# Nanobody design against a Methanomicrobiales chagasin-domain protein

The target was a proteinase inhibitor I42 chagasin domain-containing protein from Methanomicrobiales.

Target sequence (possibly a single domain): MCLLGAGCTSQPTEEGTPTATPTPAETATPAPAAEYVFNETNNNETVTLPAGSEITISLDENPTTGYEWNVTSSAGLEYVNDTYIAPETGLVGAGGVHVWEYTAAEKGAGEFSAIYKRSWEETTGNETTFSMTFTIE

Starting nanobody, numbered sequentially along the chain: QVQLQESGGGLVQAGGSLRLSCAVSGIDFSLTKMYWYRQAPGKQRELVAIIYLTGTPLYADSAKGRFTISRDNTKNTVYLQMDNLKPEDTAVYYCNARYRLKEYWGQGTQVTVSS

Backbone model:
Amino acid sequence: MCLLGAGCTSQPTEEGTPTATPTPAETATPAPAAEYVFNETNNNETVTLPAGSEITISLDENPTTGYEWNVTSSAGLEYVNDTYIAPETGLVGAGGVHVWEYTAAEKGAGEFSAIYKRSWEETTGNETTFSMTFTIE
Amino acid sequence: QVQLQESGGGLVQAGGSLRLSCAVSGIDFSLTKMYWYRQAPGKQRELVAIIYLTGTPLYADSAKGRFTISRDNTKNTVYLQMDNLKPEDTAVYYCNARYRLKEYWGQGTQVTVSS
């Protein structure tokens, strides 16, 4: 069974009150790698999630006009992939959805920051933006 | 150093075809998203096509049905096959690479379509 965990103490439990540490606690390790999905409604949010989590960010985009999200992300977020999902025929609107996938790779702060613009034009300060900050534990 | 070198431009009569190539060095091409843009004299630069890491293409309306973007990861090269060319396709064509969200531009290749 899991008696083999002998000697394997996971991370200490974090409590507000001093506690005898040790042994058996512990610790409900948070569920391993959870999947987290975000979109425009999460703009300017800070989210806490465990290291190893998968992060998916979906934003509306119409790259046929030359406009797309110009993204900067911090080292704590490891880039995995990105793709574009075209709109279905007959739907309202001219654009589809750009999807980025990351792994929350290192404990600490992570940031995803994006400006909607043509990459060859100078930033004016009036662009649509999206930003999320992550506390990776 | 990252380098993008376009080739295959030139003069062609309307109705003709050209194949543009963009050879990429200095980054891992298999993890690089590739774009073709074009800019005609006196006009703003515009998207022609994108090919994502997955190989999925995306085309601007002006390119659909006539142009095909493809990639060969063994040669670190992206291609733009342009068929049924029209005088309005005359432009400098630029390849563009996004690697780990950083952007790189080629110097461009001239395509001229005579009527």
């Amino acid at each position: 069974m899991c008696l083999l965990g002998a000697g394997c103490t996971s991370q200490p439990t974090e409590e507000g009150t001093p506690t005898a540490t040790p042994t058996p606690a512990e610790t409900a390790t948070p569920a391993p790698a959870a999947e987290y999905v975000f979109n425009e409604t999460n703009n300017n949010e800070t989210v806490t999630l465990p290291a190893g989590s998968e992060i998916t960010i979906s934003l509306d985009e119409n790259p046929t006009t030359g406009y797309e999200w110009n993204v900067t992300s911090s080292a704590g977020l490891e880039y995995v992939n990105d793709t574009y999902i075209a709109p279905e025929t007959g739907l309202v609107g001219a654009g589809g959805v750009h999807v980025w996938e990351y792994t929350a790779a290192e404990k600490g702060a992570g940031e995803f920051s994006a400006i909607y613009k043509r990459s060859w034009e100078e930033t004016t300060g009036n662009e649509t933006t999206f930003s999320m900050t992550f506390t990776i534990e | 150093q990252v380098q993008l070198q376009e080739s295959g431009g030139g003069l062609v009569q309307a109705g003709g075809s050209l194949r543009l190539s963009c050879a990429v060095s200095g980054i891992d091409f298999s993890l690089t998203k590739m774009y073709w843009y074009r800019q005609a004299p006196g006009k703003q630069r515009e998207l022609v096509a994108i090919i994502y890491l997955t190989g999925t293409p995306l085309y601007a309306d002006s390119a659909k049905g006539r142009f095909t973007i493809s990639r060969d990861n063994t040669k670190n090269t992206v291609y733009l096959q342009m068929d049924n060319l029209k005088p309005e396709d005359t432009a400098v064509y630029y390849c563009n690479a996004r690697y780990r969200l950083k952007e790189y531009w080629g110097q461009g290749t001239q395509v001229t379509v005579s009527s």

Every structure and binding effect described here was predicted computationally, and none was measured.

## Trial 1: Tyr52→Phe

The nanobody's Tyr52, in CDR2, packed against target Tyr84. Changing it to Phe gave a large predicted loss relative to the starting design, the first parent. The variant had no reliable binding pose. Phe keeps the ring and lacks only the hydroxyl, so that group may have mattered, although no hydrogen bond had been seen for it.

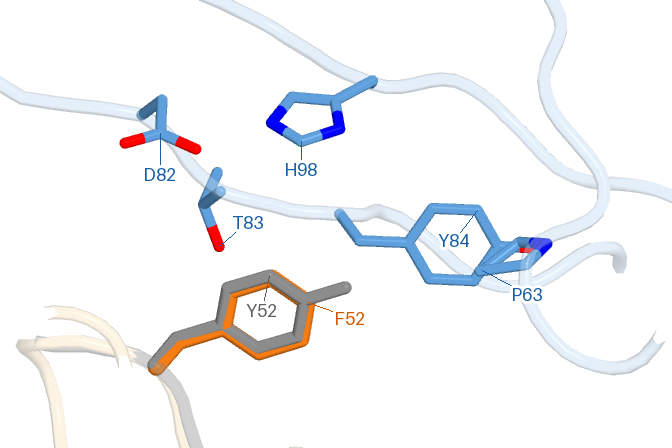
Tyr52→Phe overlaid on the parent's pose near target Pro63, Asp82 and Tyr84, with the old side chain gray, the new one orange and target residues blue. The close-ups each come from a single predicted structure, whose polar contacts are dashed; the discussion ignores those that don't recur across predictions.

## Trial 2: Met34→Leu and Glu103→His

In the nanobody, CDR1 Met34 had no consistent target contact, while CDR3 Glu103 hydrogen-bonded to Ser119 in a target loop. Together, the changes were predicted to impair binding severely. The complex could not be modelled with confidence. Losing the hydrogen-bonding carboxylate was a plausible cause, but this trial could not separate the two changes.

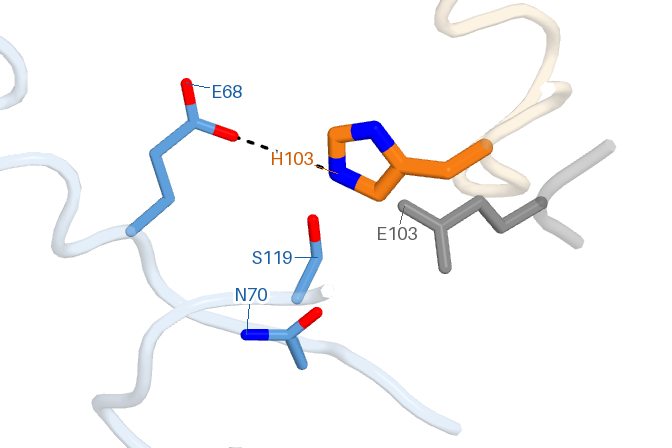
Glu103→His beside target Glu68, Asn70 and Ser119.

## Trial 3: Tyr52→Phe and Arg98→Tyr

Tyr52→Phe, at the contact with target Tyr84, was paired with a change to CDR3 Arg98, which formed a salt bridge with target Glu68. Predicted affinity decreased sharply, and no dependable pose emerged. A neutral Tyr cannot form that bridge, but Phe52 alone had done comparable damage, so the effect of Tyr98 remained unknown.

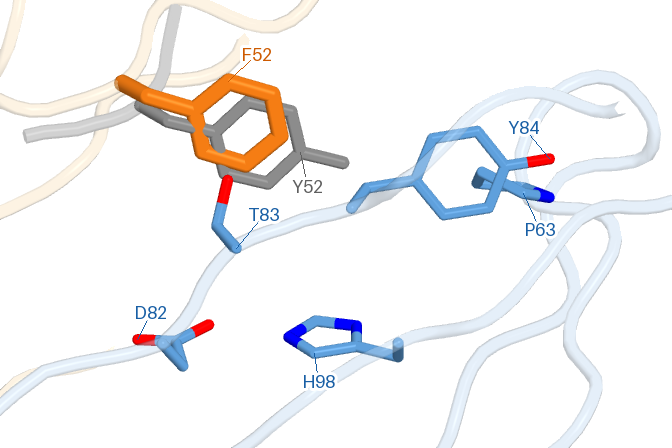
Tyr52→Phe overlaid on the parent's pose near target Asp82, Tyr84 and His98.

## Trial 4: Tyr52→Trp

Here the nanobody ring resting on target Tyr84 was enlarged to an indole. The modelled interaction became much weaker, leaving the binding mode uncertain. Taken with the Phe result, this suggested that aromatic character was insufficient and that the site suited tyrosine's particular shape and polar tip.

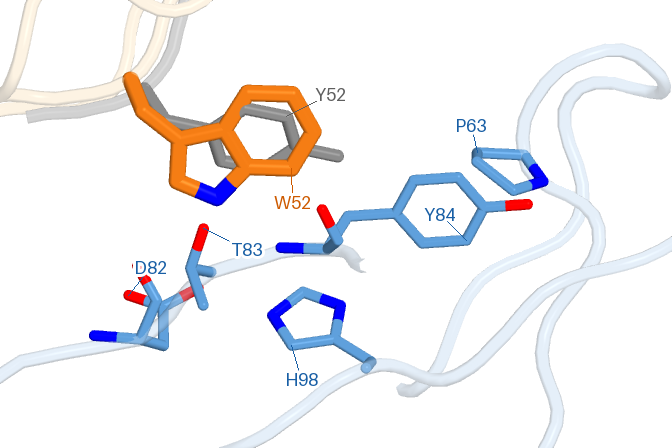
Tyr52→Trp overlaid on the parent's pose near target Pro63, Asp82 and Tyr84.

## Trial 5: Leu101→Ala

Leu101, in CDR3, lay against Val71 and Tyr79 on the target's strands. Shortening it to Ala was predicted to destabilize the complex greatly. No trustworthy pose remained, probably because a lone methyl group could not cover this hydrophobic patch.

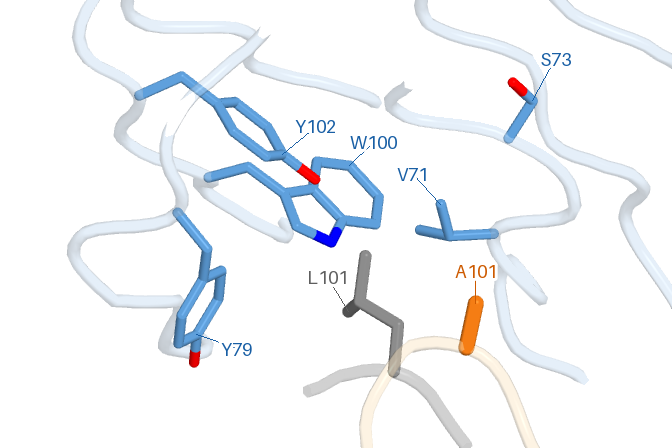
Leu101→Ala facing target Val71, Tyr79 and Trp100.

## Trial 6: Leu101→Phe

The same leucine, packed on target Val71 and Tyr79, was replaced by a bigger hydrophobic residue. A large predicted loss followed, and the nanobody could not be placed reliably. Since both Ala and Phe fared badly, the patch seemed to select for size and shape as well as hydrophobicity.

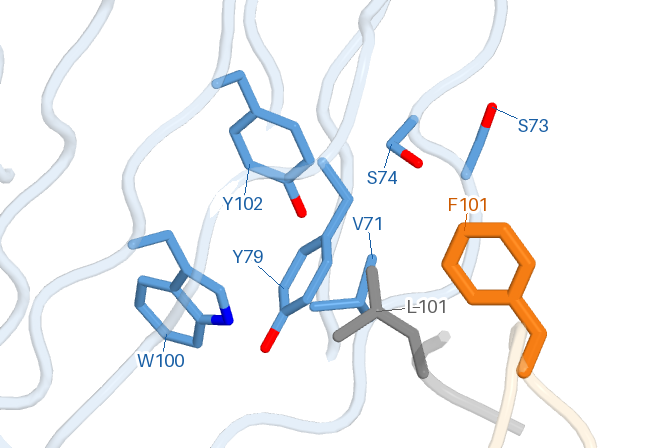
Leu101→Phe facing target Val71, Ser73 and Tyr79.

## Trial 7: Leu53→Pro and Leu101→Gly

CDR2 Leu53 made no regular contact with the target, whereas Leu101 covered target Val71 and Tyr79. The pair of changes was predicted to impair binding heavily, and the pose was unresolved. Gly removes even more of the packing side chain than Ala, making it the likelier cause, though neither change was isolated here.

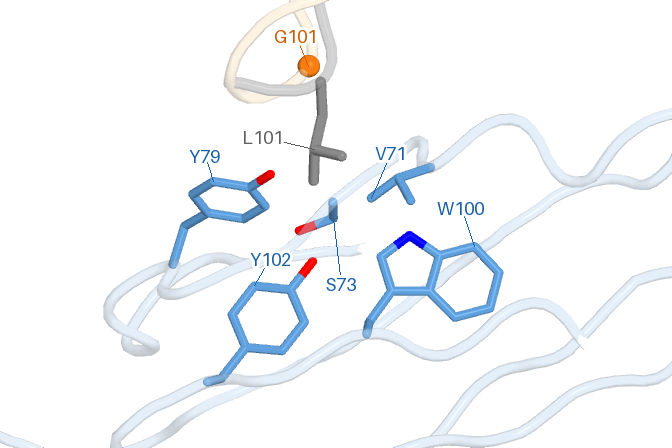
Leu101→Gly near target Val71, Tyr79 and Tyr102.

## Trial 8: Tyr35→Phe

Tyr35, in CDR1, both packed against target Glu68 and hydrogen-bonded to it. With Phe in its place, predicted affinity fell steeply. No credible pose was found. Removing the hydroxyl probably left the target's carboxylate beside a nonpolar ring with one fewer hydrogen-bond donor.

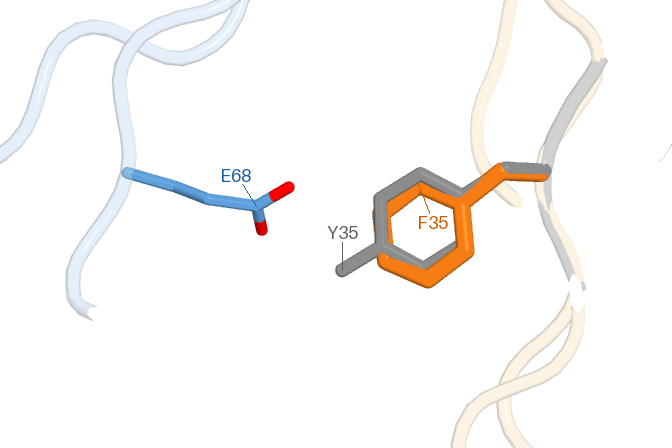
Tyr35→Phe overlaid on the parent's pose beside target Glu68.

## Trial 9: Ile50→Leu

CDR2 Ile50 rested against Pro63, in a helical segment of the target. Its isomer Leu made the modelled interaction far weaker, with no well-defined pose. The two residues are similar in volume, so the fit may have depended on isoleucine branching closer to the backbone.

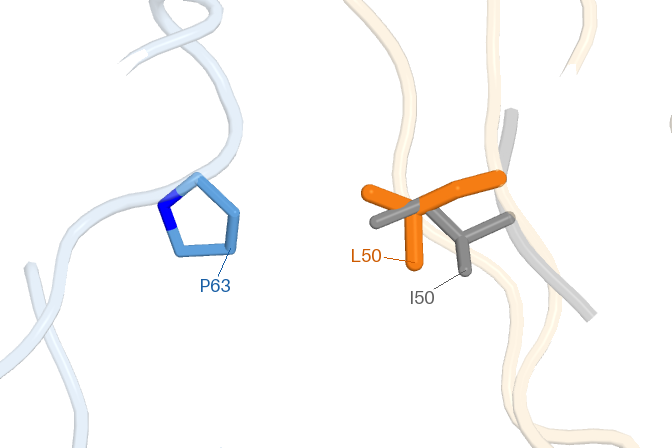
Ile50→Leu next to target Pro63.

## Trial 10: Pro57→Thr and Arg98→Lys

CDR2 Pro57 had no sustained target contact, and the nanobody's Arg98 was paired with target Glu68. The two changes produced a predicted gain, and this variant became the parent. Lys98 kept the salt bridge, Thr57 made no lasting contact, and nanobody Leu58 lost its packing on target Tyr84. These contacts did not explain the gain, and neither change could be credited alone.

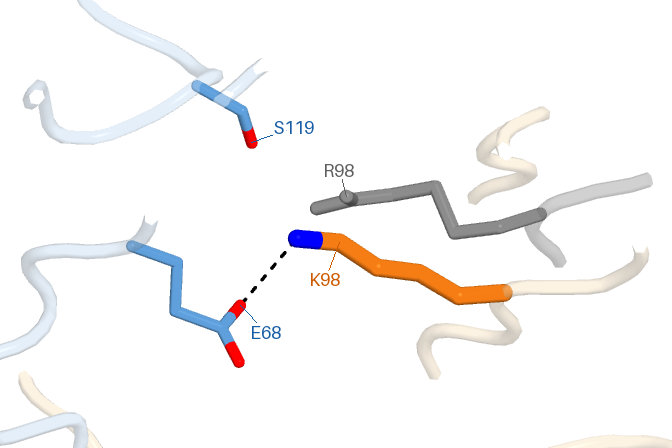
Arg98→Lys beside target Glu68 and Ser119.

## Trial 11: Glu103→His

In the new parent, Glu103 still hydrogen-bonded to target Ser119. His, now introduced alone, was predicted to destabilize the complex severely. The pose became unreliable, suggesting that an imidazole could not stand in for the carboxylate. This change might therefore have been enough to account for trial 2.

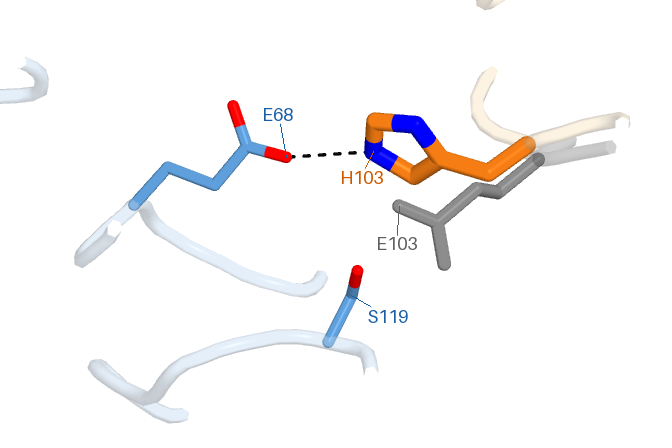
Glu103→His near target Glu68 and Ser119.

## Trial 12: Leu53→Pro

The nanobody's Leu53, which had no persistent target contact, was changed by itself. Predicted affinity increased, and Pro53 was carried forward alongside Thr57 and Lys98. Pro53 did not engage the target either, but nanobody Leu58 regained its packing on target Tyr84. Proline restricts the backbone and may have held CDR2 in a favorable shape. The result also pointed to Gly101 as the problem in trial 7, although the parent differed.

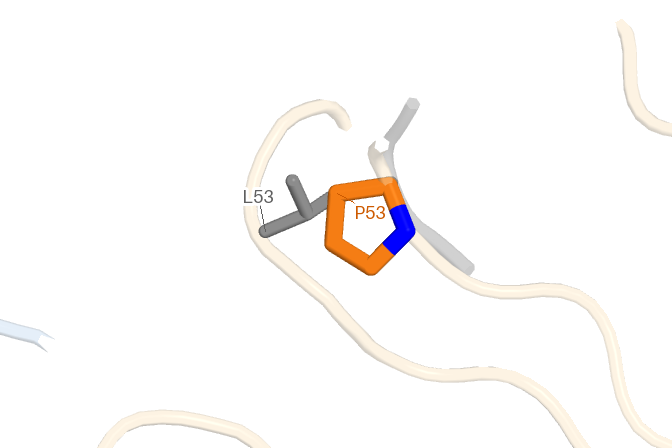
Leu53→Pro, with no target residue close enough to be drawn.

## Trial 13: Tyr52→Phe and Leu58→Val

Both CDR2 residues touched target Tyr84, and Leu58 also reached target Pro63 and Thr64. Replacing them brought a large predicted loss and an uncertain pose. The shorter Val may not have spanned all three partners, but Phe52 had already been damaging alone, so Val58 could not be judged.

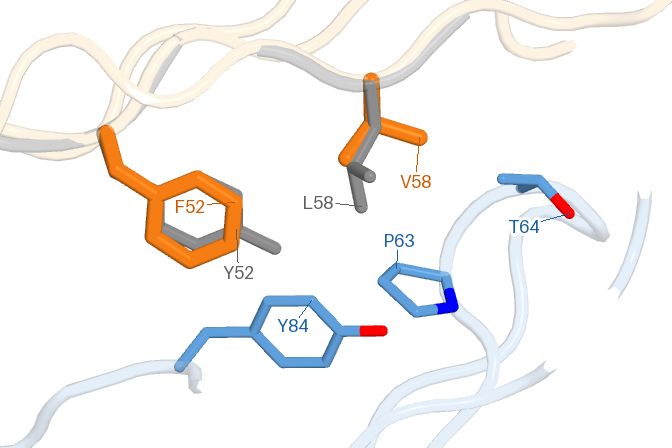
Leu58→Val and Tyr52→Phe overlaid on the parent's pose near target Pro63, Thr64 and Tyr84.

## Trial 14: Glu103→His

Glu103, the hydrogen-bond partner of target Ser119, was changed on the parent that now carried Pro53. The modelled interaction again became much weaker. This time contacts could be read: His103 only packed against Ser119 and hydrogen-bonded to target Glu68 instead, while nanobody Lys98 gained a hydrogen bond to the backbone of target Trp69. The new bonds apparently did not compensate for losing the carboxylate and its link to Ser119.

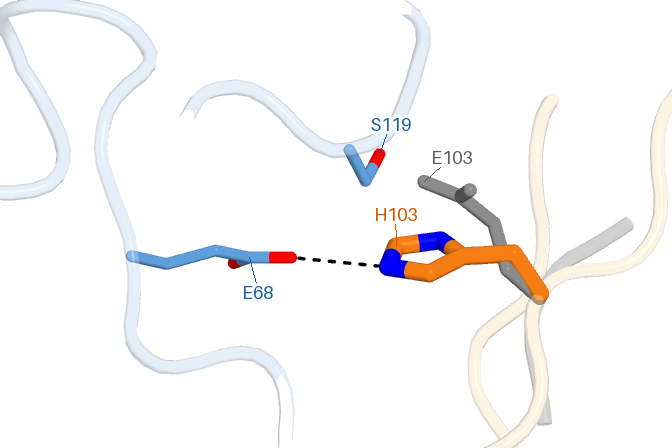
Glu103→His shown with target Glu68 and Ser119.

## Trial 15: Met34→Leu

The nanobody's Met34 had no stable contact with the target. Leu left predicted affinity essentially unchanged, so the parent kept Met. Leu34 made no steady contact either. This position usually faces a nanobody's core, where one hydrophobic residue could plausibly replace another. That tolerance further implicated His103 in trial 2.

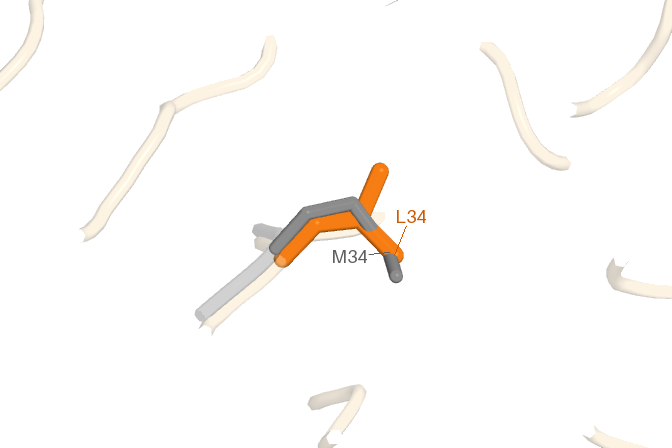
Met34→Leu, with no target residue within drawing distance.

## Trial 16: Lys33→Arg

CDR1 Lys33 formed a salt bridge with Asp82 on a target strand. Arg was predicted to stabilize the complex, and the variant became the parent. The bridge to Asp82 persisted. Arginine's longer reach and planar guanidinium group, which can donate two hydrogen bonds to a carboxylate, may have improved the geometry of the pairing.

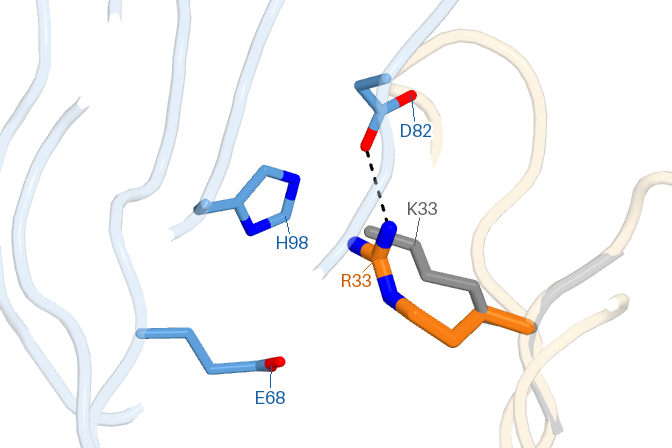
Lys33→Arg among target Glu68, Asp82 and His98.

## Trial 17: Tyr35→Asn and Tyr59→His

The nanobody's Tyr35 packed on and hydrogen-bonded to target Glu68, while CDR2 Tyr59 only grazed target Thr64. The combined changes were predicted to impair binding and were not kept. His59 still grazed Thr64, but Asn35 had no consistent target contact. Nanobody Arg33 switched its salt bridge from Asp82 to Glu68, Lys98 packed against Glu68, and Glu103 came unfavorably close to that same negative charge. Nanobody Leu101 also lost contact with target Val71.

Asn was probably too short to replace tyrosine's bond to Glu68, letting the surrounding charges rearrange. That reading fit the Phe35 result, though His59 may have contributed.

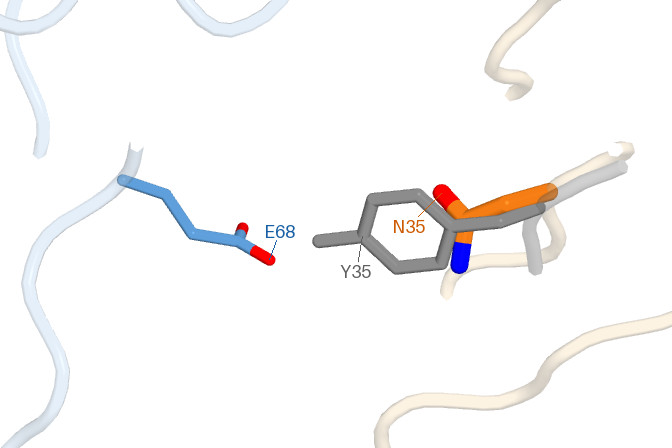
Tyr35→Asn near target Glu68.

## The final design

The best design overall came from trial 16 and carried Lys33→Arg, Leu53→Pro, Pro57→Thr and Arg98→Lys. It showed a large predicted gain over the start and a confidently modelled interface. Compared with the start, nanobody Arg100 also packed on target Tyr79, while the hydrogen bond from nanobody Gln44 to target Arg118 was absent.

Final sequence: QVQLQESGGGLVQAGGSLRLSCAVSGIDFSLTRMYWYRQAPGKQRELVAIIYPTGTTLYADSAKGRFTISRDNTKNTVYLQMDNLKPEDTAVYYCNAKYRLKEYWGQGTQVTVSS

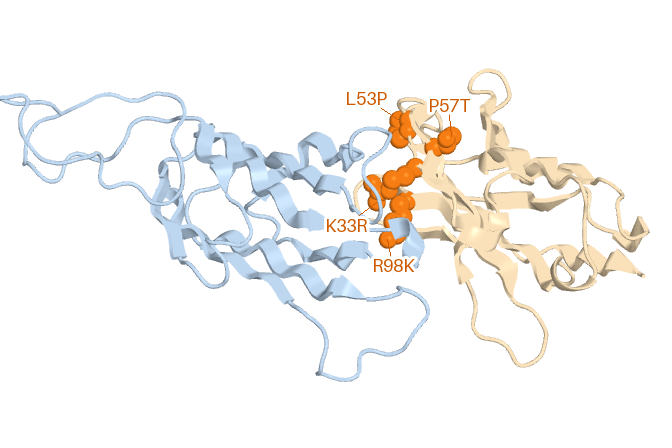
The final complex, with the target pale blue, the nanobody pale orange and side chains that differ from the start as orange spheres.

## What this target wants from a binder

The predictions favored positive side chains opposite two target acids: Arg over Lys at nanobody position 33 for Asp82, and Lys at 98 for Glu68, although Lys98 was only tested together with Thr57. They also favored Tyr35 as a hydrogen-bond donor to target Glu68, and Glu103 as the partner of target Ser119.

The packing sites appeared to need closely matched shapes: nanobody Ile50 on target Pro63, Tyr52 on target Tyr84, and Leu101 on target Val71 and Tyr79. Nanobody Leu58 spanned target Pro63, Thr64 and Tyr84, but was never changed alone. In the framework, Tyr37, Arg45 and Trp105 packed on target Trp120, and Leu47 on target Thr64, all of them untested.

The predictions argued against Phe at nanobody position 35, Leu at 50, Phe or Trp at 52, a smaller or aromatic residue at 101, and His at 103. Even conservative changes to the packing residues were costly. The modelled gains came from keeping the salt bridges while varying the basic residue, and from CDR2 changes outside the direct contacts, most clearly Pro53.